The target was an ABM domain-containing protein from Pseudomonadota, with this sequence: MVIEITNYYALPGSADAVLAQRRHASDIRVQLGLPPGRIFRKLEGDGPDVRWECTFESRAELERDLVARGQSEEFAQARKDMHRLLERFERHIQEAVGHLP

The starting design was a 79-residue minibinder: HLSLEEIEEKIEILEAELKKLDKAYEALSARAEKMEETGEAKIKPKLFFSHQLELQEMEEKRAVLRYQIEQLKEERARR

In silico complex, binder last:
């Protein structure tokens, strides 16, 4: 079980635009036949204004997802549009350790 | 319908392209890691963010090249 996580820290005043743009990116994923993932908005505390998570059954499934998104110019443009709204961005690939769900 | 020779040539070209991209990826990854180690990532956050974007794009491109190579190798095996 593999998870991809992206954390989005918006420029001042841009948190709602970042959320809308992340939702747009997830719509493109659905159009590509990919899982949309889950989107979270910050309620309180320090941390990203918006977080996206997507789980994959295996590294091979993540690889196929990377191929599909890598072939999409619409997704590439959505990423560029997102990054104009950010002051900080983080991406993590993680795996389940020990007990599996 | 490609010949075996055409398939082998395409594989060789794509593998060379992937090797170049792997090398570029490793270099940029090492640069970004050094920026974190030295604290430069906190001082130049936009540059560090730019490197993270490039690394993500390279990972996707590497995945596409691996897929294309795999498809050609599967076609070769059918011969």

Every structure and binding outcome I describe was predicted by computer, and none was measured.

The first candidate swapped the binder's phenylalanine 49 to lysine and glutamate 60 to glutamine. Phe49 had rested against the target's His83, Leu86 and Phe89, while Glu60 had touched target Arg69 and formed a salt bridge with Arg79. It would seem that the pair left predicted affinity where it was. Lys49 kept the old neighbours, added target Arg88 and hydrogen-bonded to the backbone of His83 and Leu86, and Gln60 traded the salt bridge for a hydrogen bond. Perhaps gains and losses cancelled. The starting design remained the template, the best design so far, on which each candidate was built.

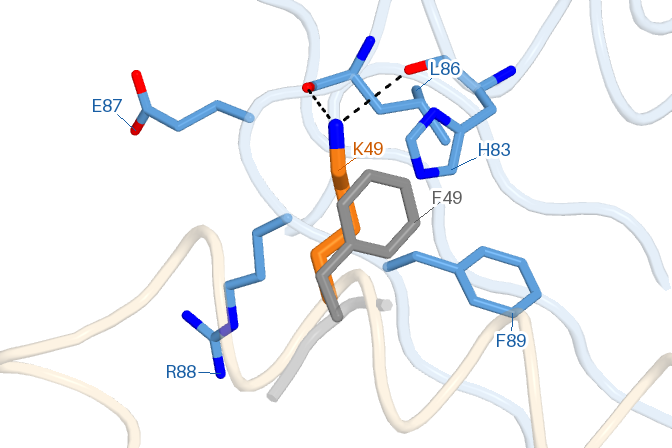
Phenylalanine 49 to lysine beside target His83, Leu86 and Phe89, with the old side chain gray, the new one orange and target residues blue. Only one of the repeated predictions is pictured each time, with dashes for its possible hydrogen bonds; the discussion ignores those that don't recur across predictions.

Next came glutamine 52 to lysine, at a binder position with no lasting target contact. Here's my read on the prediction: probably no real difference in affinity. The lysine found no steady partner either, which may be why its charge mattered so little.

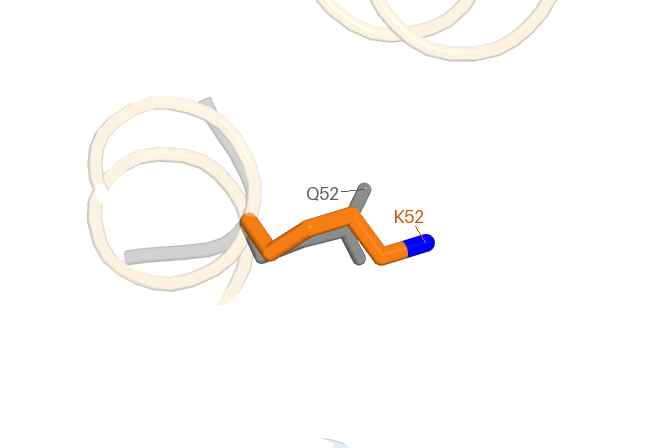
Glutamine 52 to lysine, with no target residue near enough to draw.

The third candidate combined glutamate 60 to aspartate with alanine 63 to histidine. Glu60 had engaged the target's Arg69 and Arg79, and Ala63 its Leu66. For this binder, the pair was predicted to hinder binding. Asp60 formed salt bridges with target Arg79 and Arg91, and His63 reached target Ile93, but the binder shifted and its Val64 left target Gly70 and Gln71. A shorter acid, a bulkier ring or both may have pulled the helix out of place.

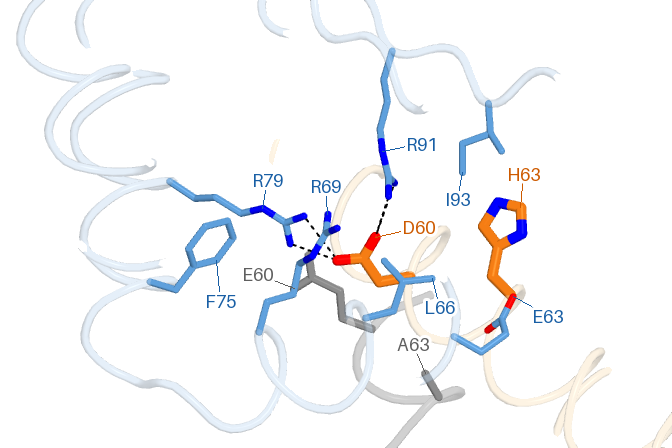
Glutamate 60 to aspartate and alanine 63 to histidine, among target Leu66, Arg79, Arg91 and Ile93.

Then came glutamine 56 to tryptophan with arginine 66 to asparagine. Gln56 had lain against the target's Arg79 and Arg91, and Arg66 had paired with its Glu63. It would seem that these swaps left computed affinity lower. The tryptophan added target Thr6 and Phe89, but the Glu63 salt bridge vanished and binder Phe49 lost target His83. The extra surface apparently did not compensate, though I can't divide the blame.

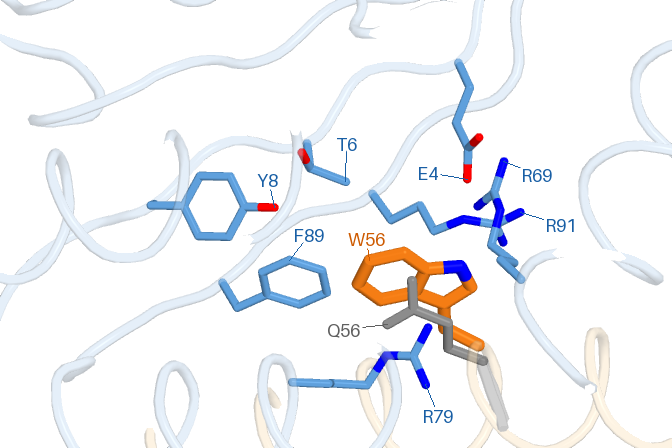
Glutamine 56 to tryptophan, near target Thr6, Arg79, Phe89 and Arg91.

Glutamine 52 to lysine returned, now with glutamine 56 to asparagine. Of the two, only Gln56 had steady target partners, Arg79 and Arg91. My read on this prediction: probably a loss in affinity. Asn56 hydrogen-bonded to target Arg91 but no longer reached Arg79. Since Lys52 alone had been neutral, the likely cause was shortening side chain 56 by one carbon.

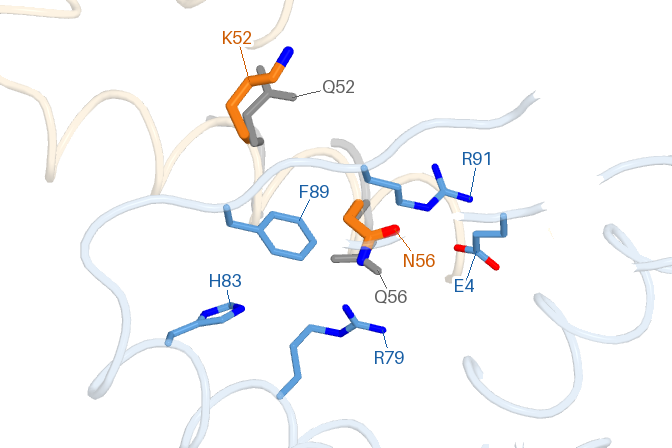
Glutamine 56 to asparagine and glutamine 52 to lysine, with target Arg79, Phe89 and Arg91.

The sixth candidate took glutamate 57 to histidine and arginine 66 to asparagine. Glu57 had only grazed target Arg79, whereas Arg66 had its salt bridge to target Glu63. In the model, the combination hindered binding. His57 stayed just as peripheral, and Asn66 had no steady partner. I suspect the missing salt bridge, which a new contact between binder Ala63 and target Val67 did not seem to offset, but neither swap was tested alone.

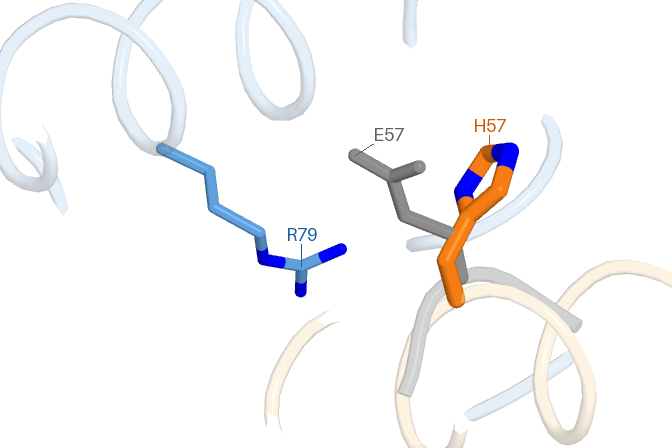
Glutamate 57 to histidine, beside target Arg79.

Next were leucine 53 to phenylalanine and glutamate 59 to glutamine. Leu53 had sat against the target's Arg79 and His83, and Glu59 had touched its Leu66 and formed a salt bridge with its Arg91. It would seem that the pair left predicted affinity higher, and this candidate became the template. The partners stayed the same, with Gln59 now holding target Arg91 by a hydrogen bond. A flat aromatic ring may fit arginine and histidine better than leucine does, although either swap could have supplied the gain.

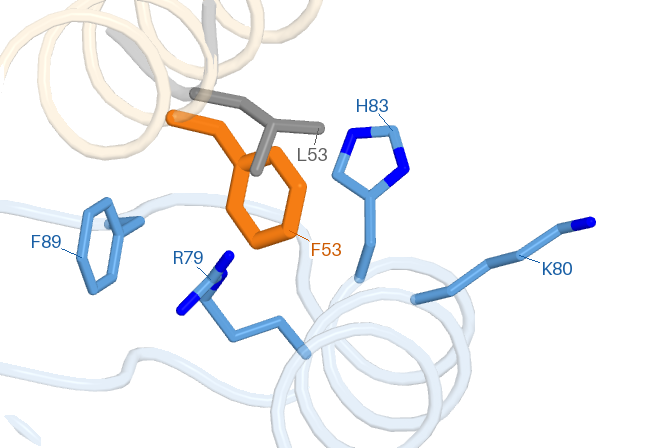
Leucine 53 to phenylalanine, with target Arg79, Lys80, His83 and Phe89.

On that template came phenylalanine 53 to alanine and valine 64 to serine. Phe53 had covered target Arg79 and His83, and Val64 had nestled against target Val67, Gly70 and Gln71. Here's my read on the computed result: probably a large loss in affinity. The binder could not be placed reliably, so I have no new contacts to describe. Trimming two hydrophobic side chains plausibly removed support at two separate points along the helix.

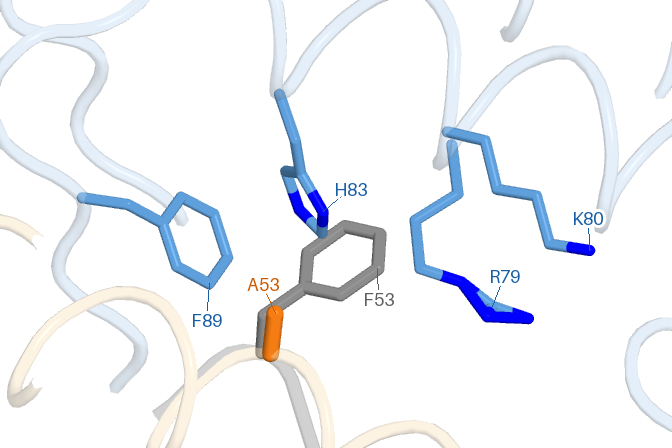
Phenylalanine 53 to alanine, with target Arg79 and His83.

The ninth candidate changed phenylalanine 49 to aspartate and glutamine 59 back to glutamate. Phe49 had by now spread across target His83 and Leu86 through Phe89, while Gln59 met target Leu66 and Arg91. For this binder, the swaps were expected to hinder binding. Glu59 regained its salt bridge, but Asp49 kept only target Arg88 to lean on, plus backbone hydrogen bonds to Arg88 and Phe89. Stripping water from an acid at 49 may have been costly, or glutamine may simply have suited position 59 better.

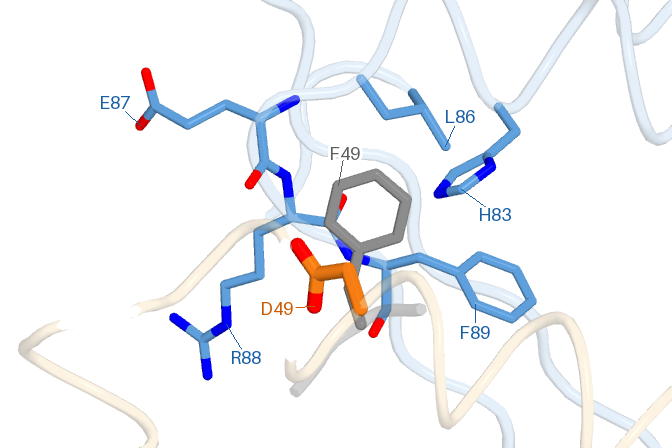
Phenylalanine 49 to aspartate, near target His83, Glu87, Arg88 and Phe89.

Then came tyrosine 67 to histidine, where the binder's ring had touched the target's Val67. It would seem that this left modelled affinity where it was. Histidine kept the contact, and binder Gln56 picked up target Arg79. A smaller ring apparently sufficed, and the template kept its tyrosine.

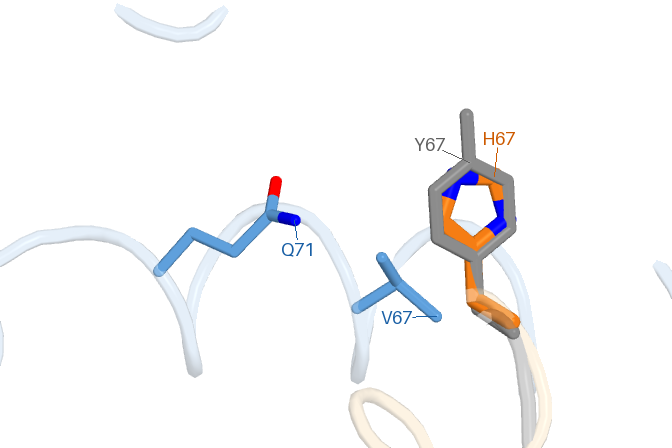
Tyrosine 67 to histidine, beside target Val67 and Gln71.

The next candidate paired glutamine 56 to arginine with glutamine 59 to isoleucine. Both glutamines had contacted target Arg91, and Gln59 also target Leu66. My read on the prediction: probably a loss in affinity. Arg56 touched the target's Arg79, Phe89 and Arg91, but brought its positive charge close to that of Arg79. Ile59 kept target Leu66 and gave up the hydrogen bond. Repulsion, the lost bond or both could explain it.

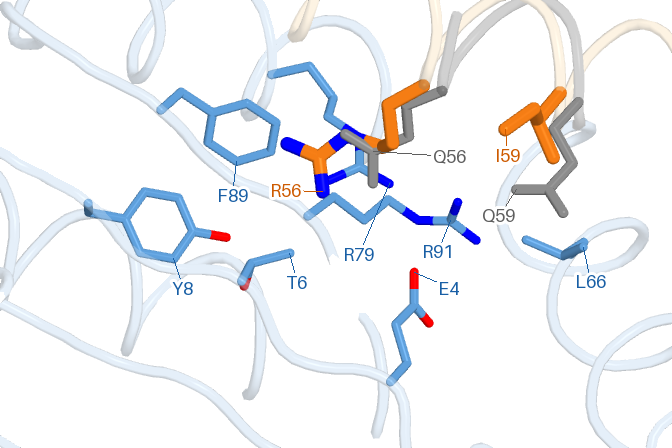
Glutamine 56 to arginine and glutamine 59 to isoleucine, among target Leu66, Arg79, Phe89 and Arg91.

Glutamate 60 to tryptophan came with arginine 66 to asparagine. Glu60 had formed salt bridges with target Arg69 and Arg79, and Arg66 with target Glu63. This pair was predicted to hinder binding severely. Trp60 lay against the target's Leu66, Arg69, Phe75 and Arg79, but the salt bridges were gone and binder Gln59 lost target Leu66. Lost charge pairing and awkward bulk may both have contributed.

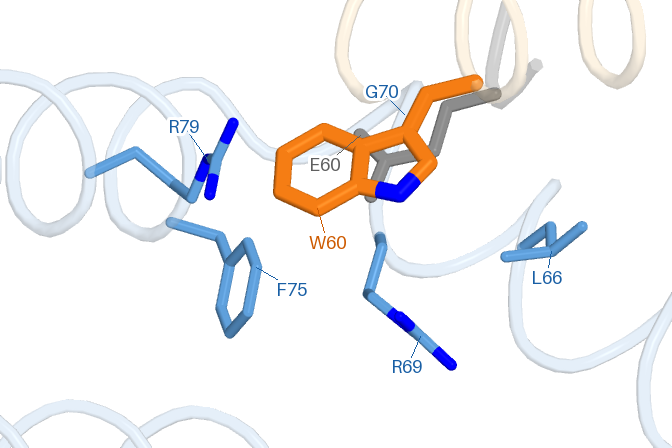
Glutamate 60 to tryptophan, among target Leu66, Arg69, Phe75 and Arg79.

The thirteenth candidate swapped proline 45 to glutamine and glutamate 60 to glutamine. Pro45 had just brushed target Glu87, while Glu60 had paired with target Arg69 and Arg79. It would seem that the swaps left predicted affinity higher, and both entered the template. Gln45 had no steady partner, and Gln60 only leaned on target Arg69. Elsewhere, the binder's Gln56 and Phe53 gained hydrogen bonds to target Arg79, the latter involving backbone, while binder Phe49 let go of target His83, Leu86 and Phe89. Replacing proline may have let the helix settle differently. Still, Gln60 had earlier appeared only alongside Lys49, so the credit stayed unresolved.

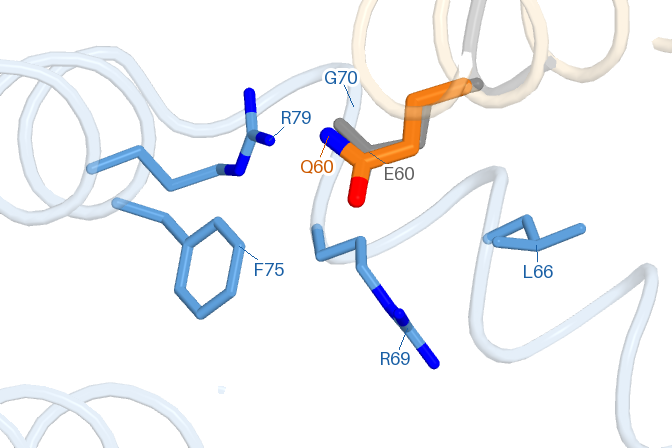
Glutamate 60 to glutamine, with target Leu66, Arg69 and Arg79.

Next was serine 50 to aspartate, where the serine had scarcely reached target His83. Here's my read on the model: probably no real difference in affinity. Asp50 made a hydrogen bond to that histidine, but such a bond may only replace one with water. The swap was not carried forward.

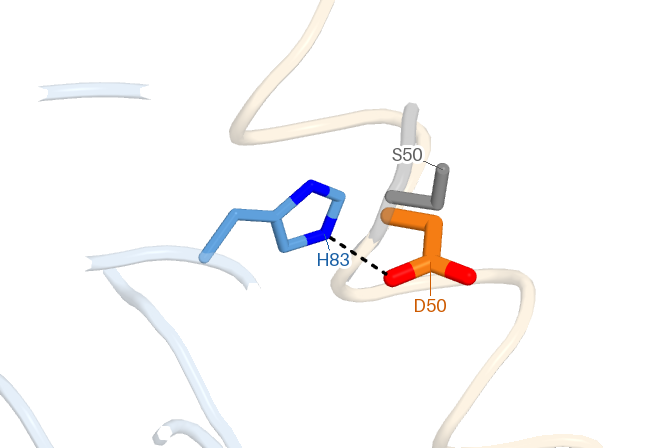
Serine 50 to aspartate, beside target His83.

Then came glutamine 56 to lysine, on its own. Gln56 had rested against target Arg79 and Arg91, hydrogen-bonding to the former. For this binder, the swap was computed to hinder binding greatly. No trustworthy arrangement of the complex emerged. My inference is that a positive charge was unwelcome between two arginines, which also fitted the earlier result with arginine here.

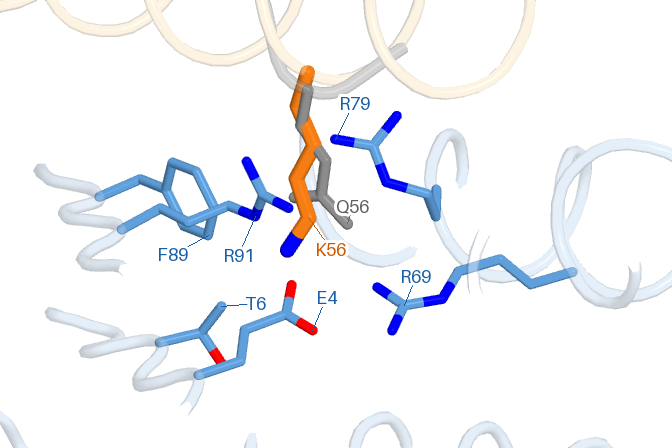
Glutamine 56 to lysine, laid onto the template's pose, near target Arg79 and Arg91.

The following candidate joined phenylalanine 49 to isoleucine with alanine 63 to tyrosine. Phe49 had been touching only target Arg88, and Ala63 had sat against target Leu66 and Val67. It would seem that these left predicted affinity far lower. The binder's position was too uncertain for contacts to explain why. I suspect tyrosine was too large for alanine's place, though Ile49 may have contributed.

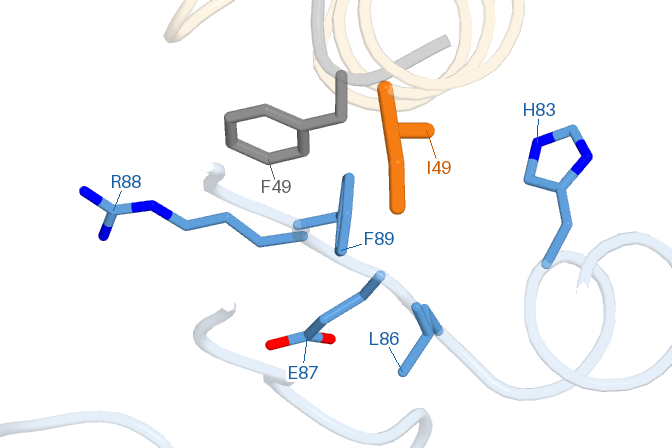
Phenylalanine 49 to isoleucine, near target Glu87, Arg88 and Phe89.

The same positions then took phenylalanine 49 to aspartate and alanine 63 to tryptophan, again starting from contacts with target Arg88, Leu66 and Val67. My read on this prediction: probably a large loss in affinity. Once more there was no dependable complex. Histidine, tyrosine and tryptophan at binder position 63 had all appeared in losing candidates, which suggested crowding, although each came with a second swap.

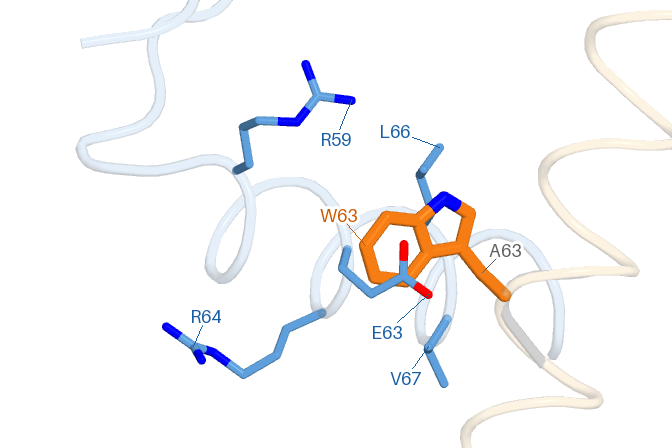
Alanine 63 to tryptophan, laid onto the template's pose, beside target Glu63, Leu66 and Val67.

Next came phenylalanine 49 to alanine alone, replacing the ring that had leaned on target Arg88. For this binder, the swap was predicted to help binding, and it joined the template. Ala49 touched both target Arg88 and Phe89, and binder Gln45 now reached Arg88 too. The small, uncharged side chain may have let this end of the helix sit closer to the target's strand.

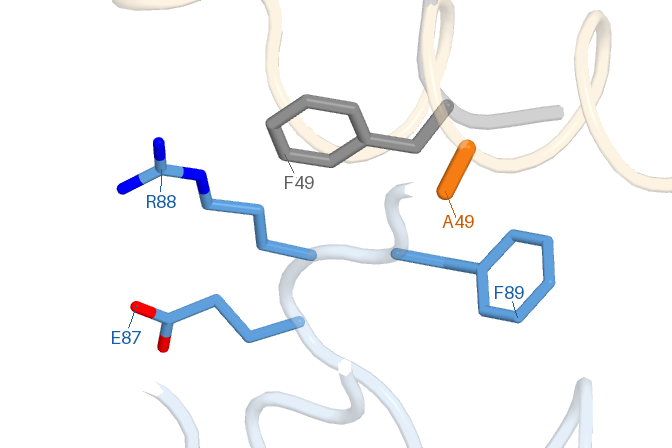
Phenylalanine 49 to alanine, with target Glu87, Arg88 and Phe89.

Another candidate changed glutamine 52 to methionine, at a position that by now lay against target Phe89. It would seem that this left computed affinity where it was. Methionine kept the same contact, apparently gaining nothing from being more hydrophobic, and glutamine stayed.

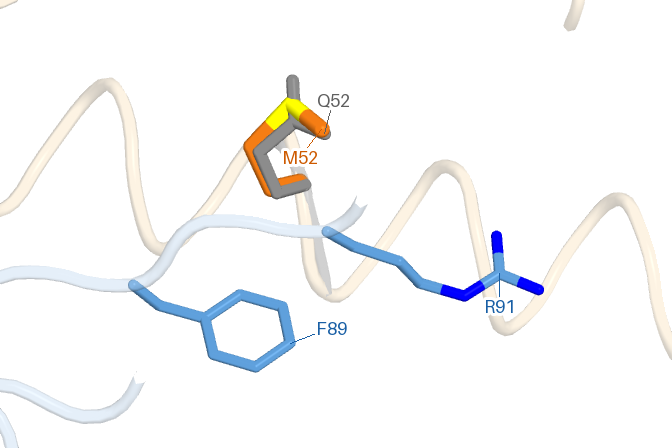
Glutamine 52 to methionine, near target Phe89 and Arg91.

The best design overall thus carried proline 45 to glutamine, phenylalanine 49 to alanine, leucine 53 to phenylalanine, glutamate 59 to glutamine and glutamate 60 to glutamine. It was predicted to bind far better than the start, with a confidently modelled interface. This was its sequence: HLSLEEIEEKIEILEAELKKLDKAYEALSARAEKMEETGEAKIKQKLFASHQFELQEMQQKRAVLRYQIEQLKEERARR

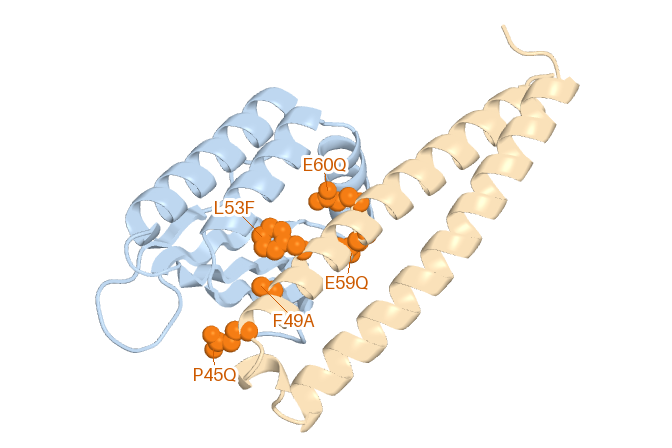
The whole final complex, with the target pale blue, the binder pale orange and the side chains that differ from the start as orange spheres.

So what did this target want? The predictions favored a single binder helix lying across the target's helices and strands. At one end, they preferred small alanine to phenylalanine at binder position 49, against target Arg88 and Phe89. In the middle, they favored an aromatic ring at 53, over target Arg79, His83, Leu86 and Phe89, together with glutamines at 56, 59 and 60 facing the target's Arg69, Arg79 and Arg91. Those arginines did not demand acidic partners, and the clearest case for glutamine was at 56. At the other end, the favored designs kept the binder's small Ala63 and hydrophobic Val64 against the target helix around Val67, a ring at binder position 67, and binder Arg66 paired with target Glu63. Binder positions 50 and 52 tolerated the swaps tried.

The predictions argued against a positive charge or a shorter side chain at 56. More tentatively, because those swaps came in pairs, they disfavored bulky rings at 56, 60 or 63, an acid at 49, shrinking 53 and 64 together, and giving up the salt bridge at 66. Touching more of the target was often not enough, and the predictions seemed to favor side chains whose size and charge suited their neighbours.